A helical minibinder against lamprey cellular retinoic acid-binding protein 1-like

The starting design was a 90-residue minibinder that laid its second and third helices against cellular retinoic acid-binding protein 1-like from lampreys (Petromyzontidae). All structures and effects on binding described here were computed, not measured.

Target sequence: MTNFTGTWKLKTSENFEEYLHTLGVSHVTKKISTCSRPTVHISQDGDNFHIRVSSFRTAESNFTVGQEFEEDGPWQGLRLRSLVKWAGPGKLSCIQRPVSGEGQPIFWTREIVNGDLVLNLTFKNVSCSRVFAKTQETTL

Starting design: NERREIIKEKMKELLDKLERYADVAKENGDEKLYKLFREYYDVIMEFYKKYFEEGEKMDDDQEDELANFLDESKVELDKLYNKLLKRIKQ

The predicted pose of the binder on its target:
């Protein structure tokens, strides 16, 4: 059973700036996002997840796989209706739709690959890949 | 401690600049530049409040990231403002 629990630090990022451009985020938000090396904290208990993405700003998400939930988009101020599903052992997929009904859906996947957390983000056929390495415990 | 103080001063200086830069852009009808200066101000003010009014601590990586953001932002903002001044001057 794959468990995503852990603290994960950004290792590599590919095509993220183009993804953000396509998403339509502001210039300043793009600048902050490209300057950031976020840490992702995941706590998983079965199908129940808490994901916290921390850098200058913090975004949190609590969900149960298979159950729709609403959340704010982390940098658009947009309300989204999200649904996360298992897309295979060790892989989650999510579709996020604007609650307003206006706009294209946003897709992400998270997968453990060779001990790394791989996040893929897709909007309007533009995709990016962000790879996070599991960090050592932060207690000192 | 010293690094944190340097970051605080950089933020104060940029906030003061951004108020002046935004005023000049607005007075001269450059709505796009005005909105950009205001957005920068709002973001930097958010971080200033979080770290220096509310007292949230930063680790070394966060200090590096914030310092880099502030340095890069200063270069961009001064360049944009100088271009605005050249346009006003004729």
């Amino acid at each position: 059973m794959t468990n995503f629990t852990g603290t994960w630090k950004l290792k590599t990022s590919e095509n993220f700036e183009e993804y953000l451009h396509t998403l339509g985020v502001s210039h300043v938000t793009k600048k902050i996002s490209t300057c950031s090396r976020p840490t992702v904290h995941i706590s998983q208990d079965g199908d129940n997840f808490h994901i916290r993405v921390s850098s200058f700003r913090t975004a949190e998400s609590n969900f149960t796989v298979g159950q729709e939930f609403e959340e704010d988009g982390p940098w658009q101020g947009l309300r989204l209706r999200s649904l996360v599903k298992w897309a295979g052992p060790g892989k989650l997929s999510c579709i996020q739709r604007p609650v307003s009904g206006e706009g294209q859906p946003i897709f992400w996947t998270r997968e453990i690959v060779n001990g790394d957390l791989v996040l893929n983000l897709t909007f309007k056929n533009v995709s990016c890949s962000r790879v996070f390495a599991k960090t050592q415990e932060t207690t000192l | 401690n010293e690094r944190r103080e340097i970051i605080k001063e950089k933020m104060k200086e940029l906030l003061d600049k951004l108020e002046r830069y935004a005023d000049v852009a607005k007075e001269n009808g450059d709505e796009k530049l005005y909105k950009l200066f205001r957005e920068y101000y709002d973001v930097i003010m958010e971080f200033y409040k979080k770290y220096f009014e509310e007292g949230e601590k930063m680790d070394d990586d966060q200090e590096d990231e914030l310092a880099n953001f502030l340095d890069e932002s200063k270069v961009e903002l001064d360049k944009l403002y100088n271009k605005l001044l050249k346009r006003i001057k004729q």

The binder's Leu36, Tyr40, Val43 and Phe69 gathered around a target helix bearing His27, Val28, Lys31, Ile32 and Cys35. The binder's Phe47 and Glu65 reached Phe56 in a nearby target loop, while acidic side chains formed salt bridges with the target's Lys9, Lys31 and Arg57.

Trial 1 made the edits F47Y and E65V. Phe47 had touched the target's Ile32 and Phe56, and Glu65 its Ser36, Arg37 and Phe56. The variant was predicted to bind much more weakly than the start. Tyrosine kept only Phe56, valine kept only Ser36, and the binder's Lys50 lost its hydrogen bond to the Phe56 backbone. Valine may have been too short to span the two target loops.

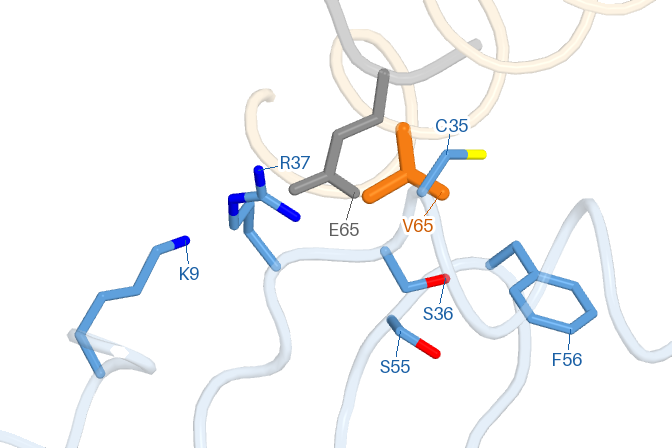
E65V near target Ser36, Arg37 and Phe56, with the old side chain gray, the new one orange and target residues blue. Only one of the repeated predictions is pictured each time, with dashes for its possible hydrogen bonds; a bond that most other predictions lack is treated as absent in the text.

Trial 2 combined E39R and E76H. Glu39 had hydrogen-bonded to the target's Ser26 and touched Val28, while Glu76 engaged its His27 and Lys31. The design was predicted to bind more weakly. It adopted a different pose, with Arg39 against the target's Cys35 and His76 lacking a steady partner, suggesting that one or both glutamates helped position the binder.

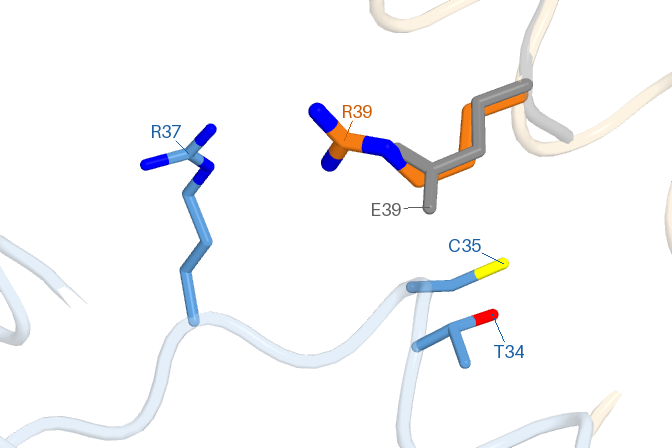
E39R near target Thr34, Cys35 and Arg37, with the old binder laid onto the new pose.

In trial 3, E46R replaced the salt-bridge partner of the target's Arg57, and Q62T a glutamine hydrogen-bonded to its Ser55 backbone. Weaker binding was predicted. Arg46 found no lasting contact and Thr62 only grazed Ser55. Turning an attractive charge pair into two positive charges probably contributed.

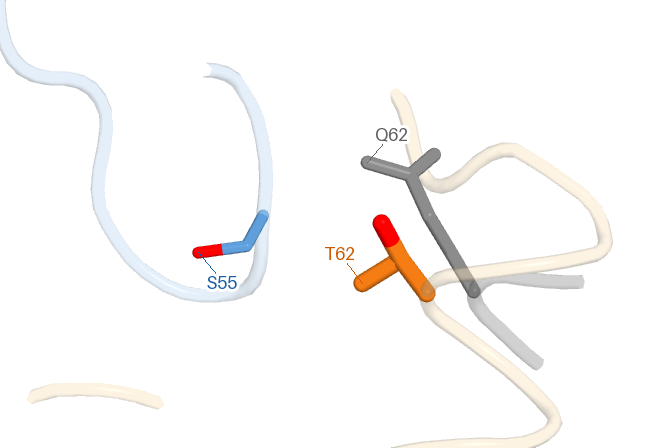
Q62T beside target Ser55.

Trial 4 brought E46D, K50V and E72K. Glu46 had paired with the target's Arg57, Lys50 had bonded to its Phe56 backbone, and Glu72 had brushed its Lys31 and Cys35. This variant was predicted to bind far more weakly. Asp46 and Val50 both lost touch with the target loop, plausibly for lack of reach, while Lys72 only skimmed Cys35.

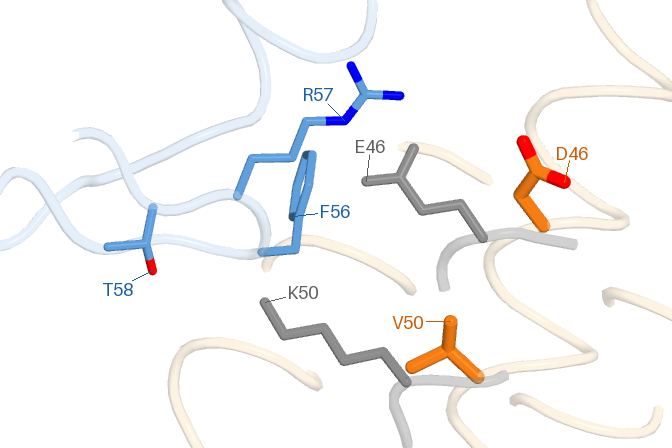
K50V and E46D near target Phe56, Arg57 and Thr58.

Trial 5 introduced E39Y, F69Q and E76N. Phe69 had covered the target's Lys31, Ile32 and Cys35, while the glutamates hydrogen-bonded to its Ser26 and His27. The result was predicted to bind more weakly. In a shifted pose, Tyr39 met the target's Thr29 and Gln76, Gln69 lost Ile32, and Asn76 merely rested on His27. New backbone hydrogen bonds from the binder's Tyr40 apparently did not compensate.

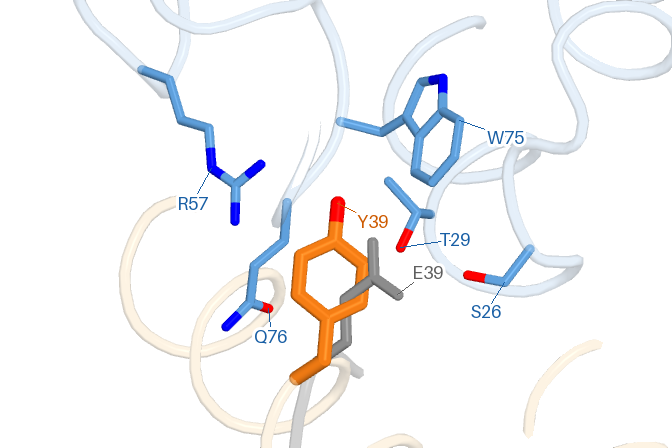
E39Y near target Ser26, Thr29 and Gln76, with the old binder laid onto the new pose.

Trial 6 paired Q62I with E65M, replacing side chains hydrogen-bonded to the target backbone at Ser55 and Arg37, respectively. The design was predicted to bind more tightly and became the running best. Ile62 lay against the target's Phe56, and Met65 spanned its Cys35, Ser36 and Phe56. Covering this largely nonpolar patch probably outweighed losing those bonds and the binder's Glu46 salt bridge, though neither edit was tested alone.

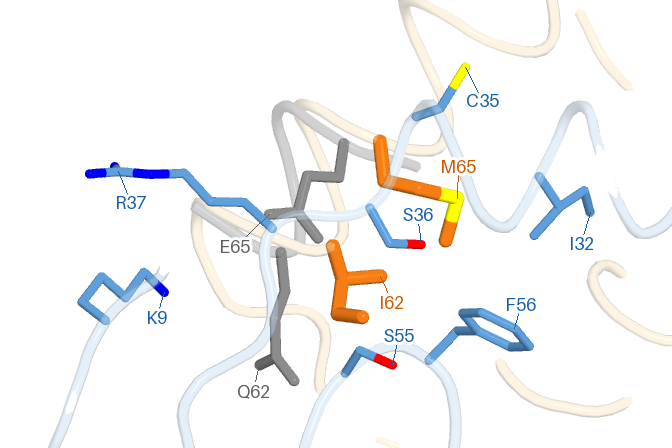
E65M and Q62I among target Cys35, Ser36, Arg37, Ser55 and Phe56.

Trial 7 applied Y40L and I62W to that design. Tyr40 had touched the target's His27, Val28 and Lys31, and Ile62 its Phe56. Binding was predicted to be much weaker. The variant could not be placed reliably, so its contacts offered no explanation.

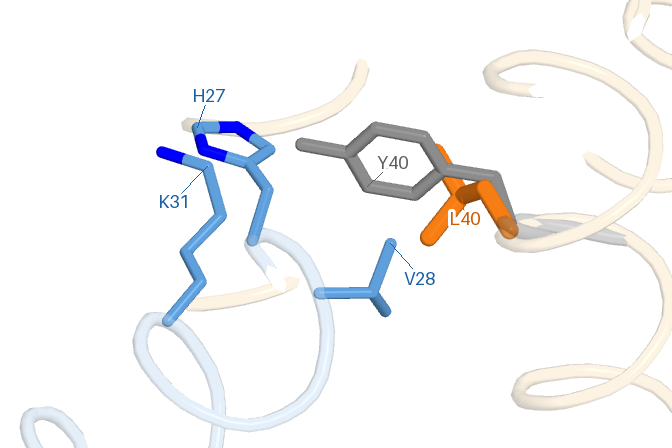
Y40L near target His27, Val28 and Lys31, with the variant laid onto the earlier design's pose.

Trial 8 combined F47H, A67T and N68K. Phe47 had lain against the target's Ile32 and Phe56, Asn68 had grazed its Cys35, and Ala67 had no steady contact. The variant was predicted to bind more tightly, and all three edits joined the running best. His47 still touched Phe56 and took over the backbone hydrogen bond from the binder's Lys50. Lys68 settled on Cys35, Thr67 stayed unengaged, and the binder's Glu46 regained its salt bridge. Histidine may have suited the loop by offering both a flat ring and a hydrogen-bond donor.

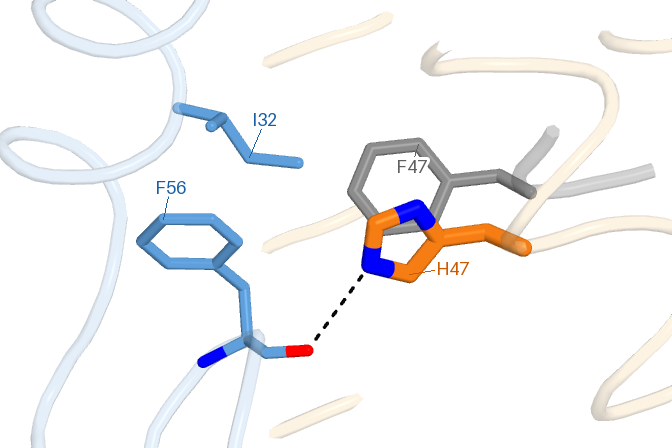
F47H beside target Ile32 and Phe56.

In trial 9, R38K changed a residue with no regular target contact, and E72L a glutamate now paired with the target's Lys31. The design was predicted to bind about as tightly as the running best, which was retained. Lys38 remained unengaged and Leu72 only brushed the target's Lys31 and Cys35, so that salt bridge appeared dispensable.

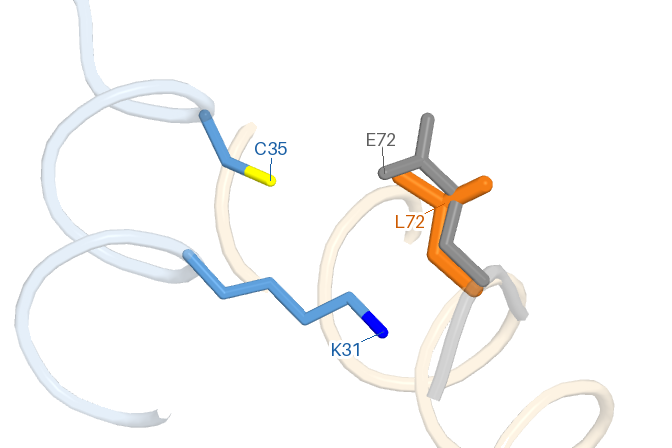
E72L beside target Lys31 and Cys35.

Trial 10 made K50R, I62E and E76D. Lys50 and Ile62 by now only grazed the target's Phe56 and Ser55, while Glu76 hydrogen-bonded to its His27. The variant was predicted to bind more weakly. Arg50 bonded to the Phe56 backbone, Glu62 had no steady partner, and Asp76 traded His27 for a salt bridge with the target's Lys31. Aspartate was perhaps too short to hold His27.

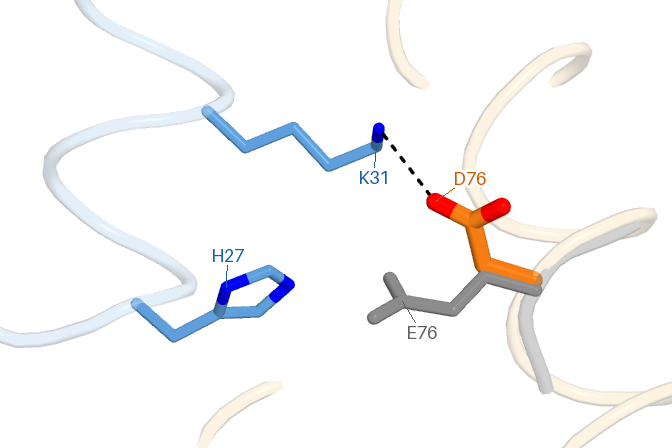
E76D beside target His27 and Lys31.

Trial 11 introduced L36Q, Y40F and M65I. Leu36 and Tyr40 had leaned on the target helix around His27, and Met65 had spanned the target's Cys35, Ser36 and Phe56. The prediction was for weaker binding. Phe40 preserved the tyrosine's contacts, but Gln36 scarcely reached His27, and Ile65 touched only the target's Ser36 and Ser55. Lost nonpolar packing was a likely cause, although the binder's Glu39 also disengaged.

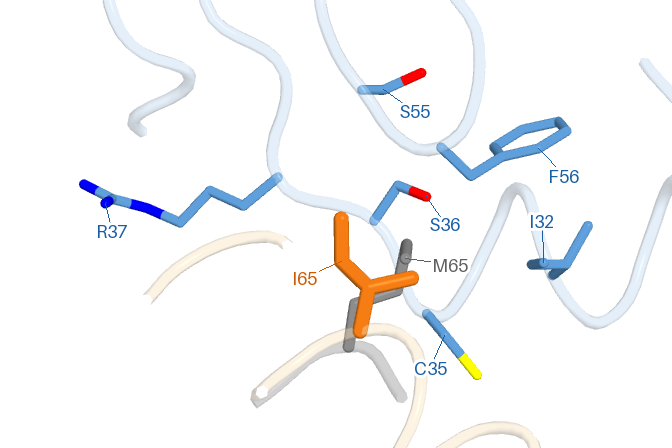
M65I among target Cys35, Ser36, Ser55 and Phe56.

Trial 12 combined L36F, E46F and E72D. The old residues had met the target's His27, Arg57 and Lys31, respectively. This design was predicted to bind more weakly. Phe36 still rested on His27, but both salt bridges disappeared. Since trial 9 had tolerated losing the one to Lys31, the bridge to Arg57 seemed the costlier loss.

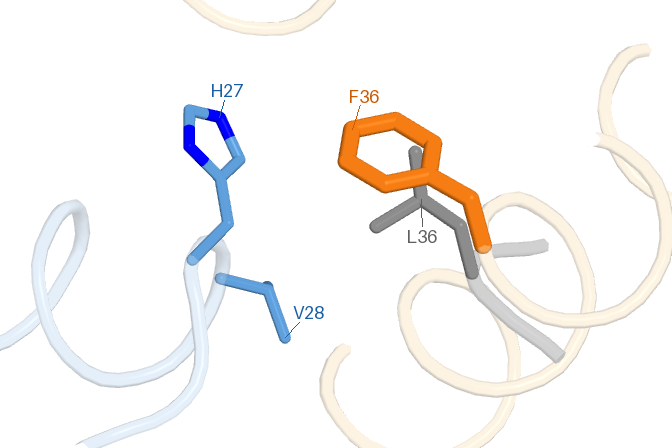
L36F beside target His27 and Val28.

In trial 13, Y40L and F69L replaced rings that together covered the target helix from His27 to Cys35. The variant was predicted to bind far more weakly, and no dependable pose emerged. Leucines may have offered too little surface, but the model could not show this.

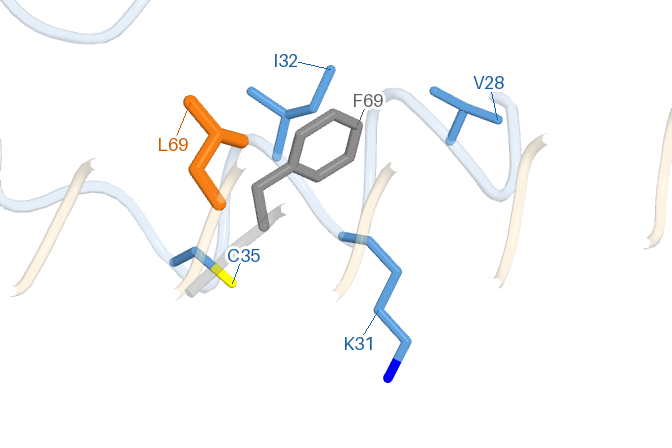
F69L near target Val28, Lys31, Ile32 and Cys35.

Trial 14 brought E39D, M65R and E72Q. Glu39 had engaged the target's Ser26 and Val28, Met65 its Cys35, Ser36 and Phe56, and Glu72 its Lys31. Much weaker binding was predicted. The pose shifted, Asp39 hardly reached the old partners, and Arg65 lay against the target's Ser36 and Arg37. Leaving Phe56 to sit beside another positive charge was probably unfavorable.

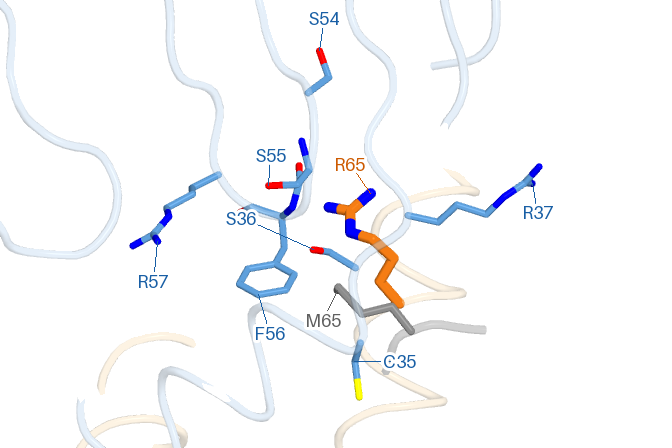
M65R among target Cys35, Ser36, Arg37 and Phe56.

Trial 15 made H47F, F69I and E76N. His47 and Glu76 had hydrogen-bonded to the target's Phe56 backbone and His27, while Phe69 covered its Val28, Lys31, Ile32 and Cys35. The design was predicted to bind much more weakly. Phe47 regained Ile32 as the binder's Lys50 resumed the backbone bond, but Ile69 kept only Ile32 and Cys35, and Asn76 lost contact. A looser hold on the target helix may explain much of the decline.

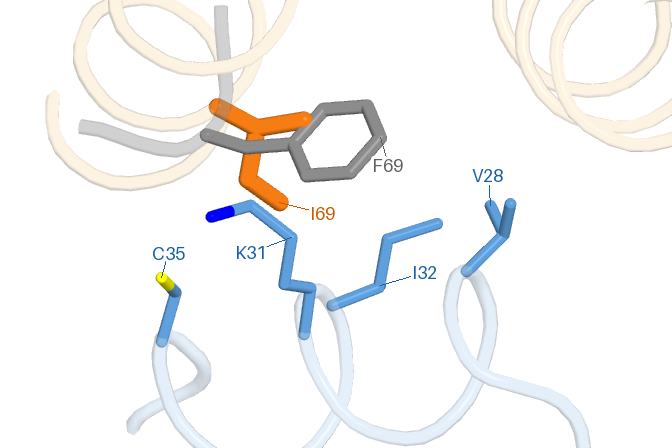
F69I near target Val28, Lys31, Ile32 and Cys35.

Trial 16 introduced Y40H, E72R and S73T around the target's Lys31, which Tyr40 had leaned on, Glu72 had paired with and Ser73 had brushed. Predicted binding was essentially unchanged, and the edits were not kept. His40 and Thr73 both hydrogen-bonded to Lys31, His40 retained the target's Val28, and Arg72 met its Cys35. These contacts may have offset the losses, which included those of the binder's Glu39.

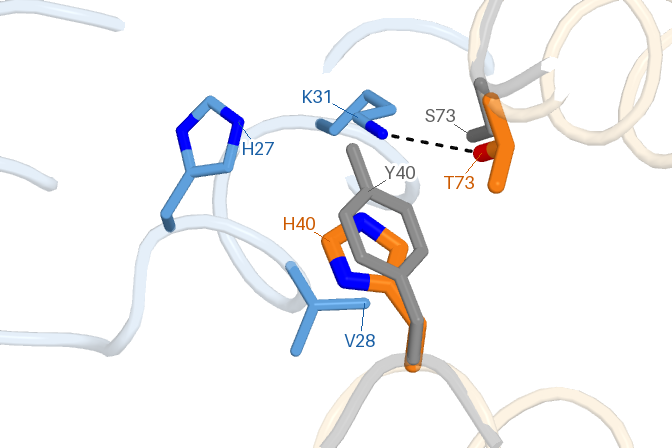
Y40H and S73T near target His27, Val28 and Lys31.

Trial 17 combined K68I, F69L and S73Y. Lys68 had rested on the target's Cys35, Phe69 had stretched along its helix, and Ser73 had grazed its Lys31. The variant was predicted to bind far more weakly. Tyr73 bonded to the target's Val28 backbone, but Ile68 nearly left Cys35, Leu69 reached only the target's Lys31 and Ile32, and the binder's Tyr40 and Glu76 released its partner's His27. Moving aromatic bulk by a helical turn probably disturbed the fit.

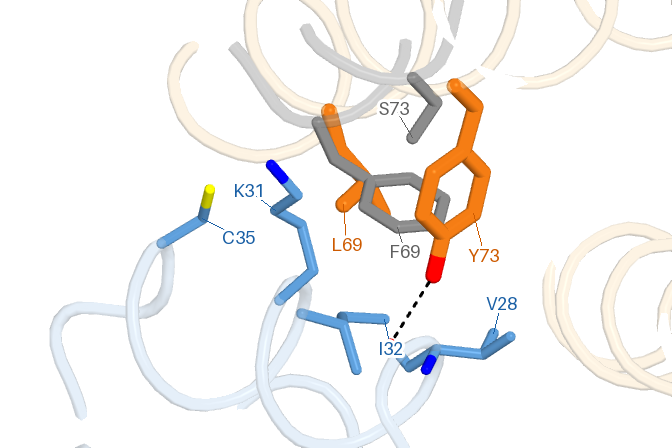
F69L and S73Y near target Val28, Lys31, Ile32 and Cys35.

In trial 18, E39D shortened the hydrogen-bond partner of the target's Ser26, and F69I replaced the ring spanning its Val28 to Cys35. The pair was predicted to weaken binding greatly. Asp39 touched Ser26 without the bond, neither new residue reached Val28, and the binder's Lys68 lost Cys35. The smaller side chains seemed to leave the helix poorly covered.

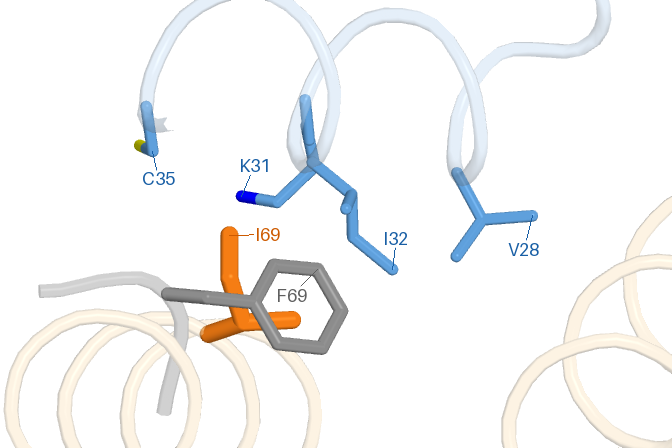
F69I beside target Val28, Lys31, Ile32 and Cys35.

Trial 19 made E39K, M65K and E76L. The glutamates had hydrogen-bonded to the target's Ser26 and His27, and Met65 had covered its Cys35, Ser36 and Phe56. The design was predicted to bind much more weakly. In a shifted pose, Lys39 bonded to the target's Thr29, Lys65 moved to its Thr34, and Leu76 made no steady contact. The added positive charge probably sat poorly on this basic surface.

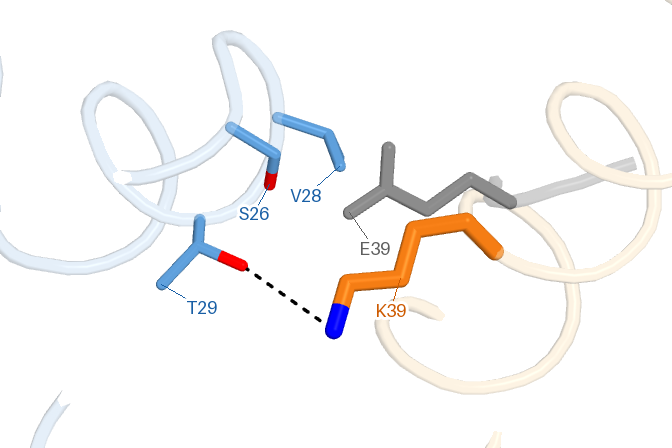
E39K near target Ser26, Val28 and Thr29.

The best design overall came from trial 8 and carried F47H, Q62I, E65M, A67T and N68K. It had a confidently modelled interface and was predicted to bind much more tightly than the start.

Final design: NERREIIKEKMKELLDKLERYADVAKENGDEKLYKLFREYYDVIMEHYKKYFEEGEKMDDDIEDMLTKFLDESKVELDKLYNKLLKRIKQ

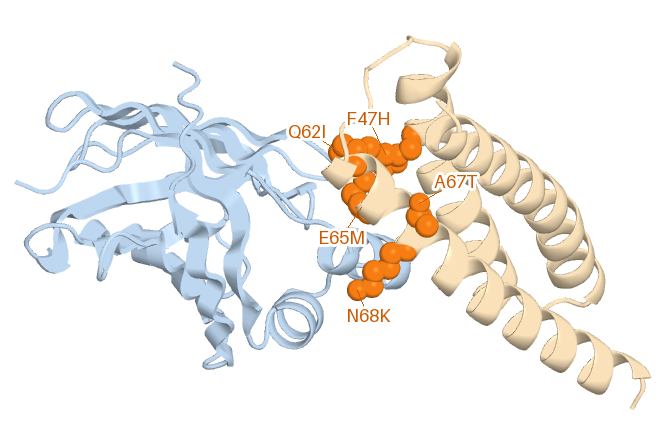
The final complex, with the target pale blue, the binder pale orange and side chains that differ from the start as orange spheres.

The predictions favored broad coverage of the target helix together with a hold on the target's Phe56 loop, although edits always came in groups and single-position preferences remain inferences. Against the helix, they favored phenylalanine at binder position 69 and a ring at 40, either tyrosine or, in one combination, histidine. Toward the loop, they favored a long, uncharged methionine at 65, which arrived with isoleucine at 62, and a hydrogen-bonding histidine at 47, which arrived with lysine at 68. Glutamates at 39, 46 and 76 had the reach to meet the target's Ser26, Arg57 and His27, respectively, whereas binder position 72 tolerated quite different side chains.

The predictions disfavored designs with smaller side chains at 69, leucine at 40, branched or positive residues at 65, or those three glutamates shortened or reversed in charge. A hydrogen bond gained elsewhere did not rescue any design that had given up Phe69.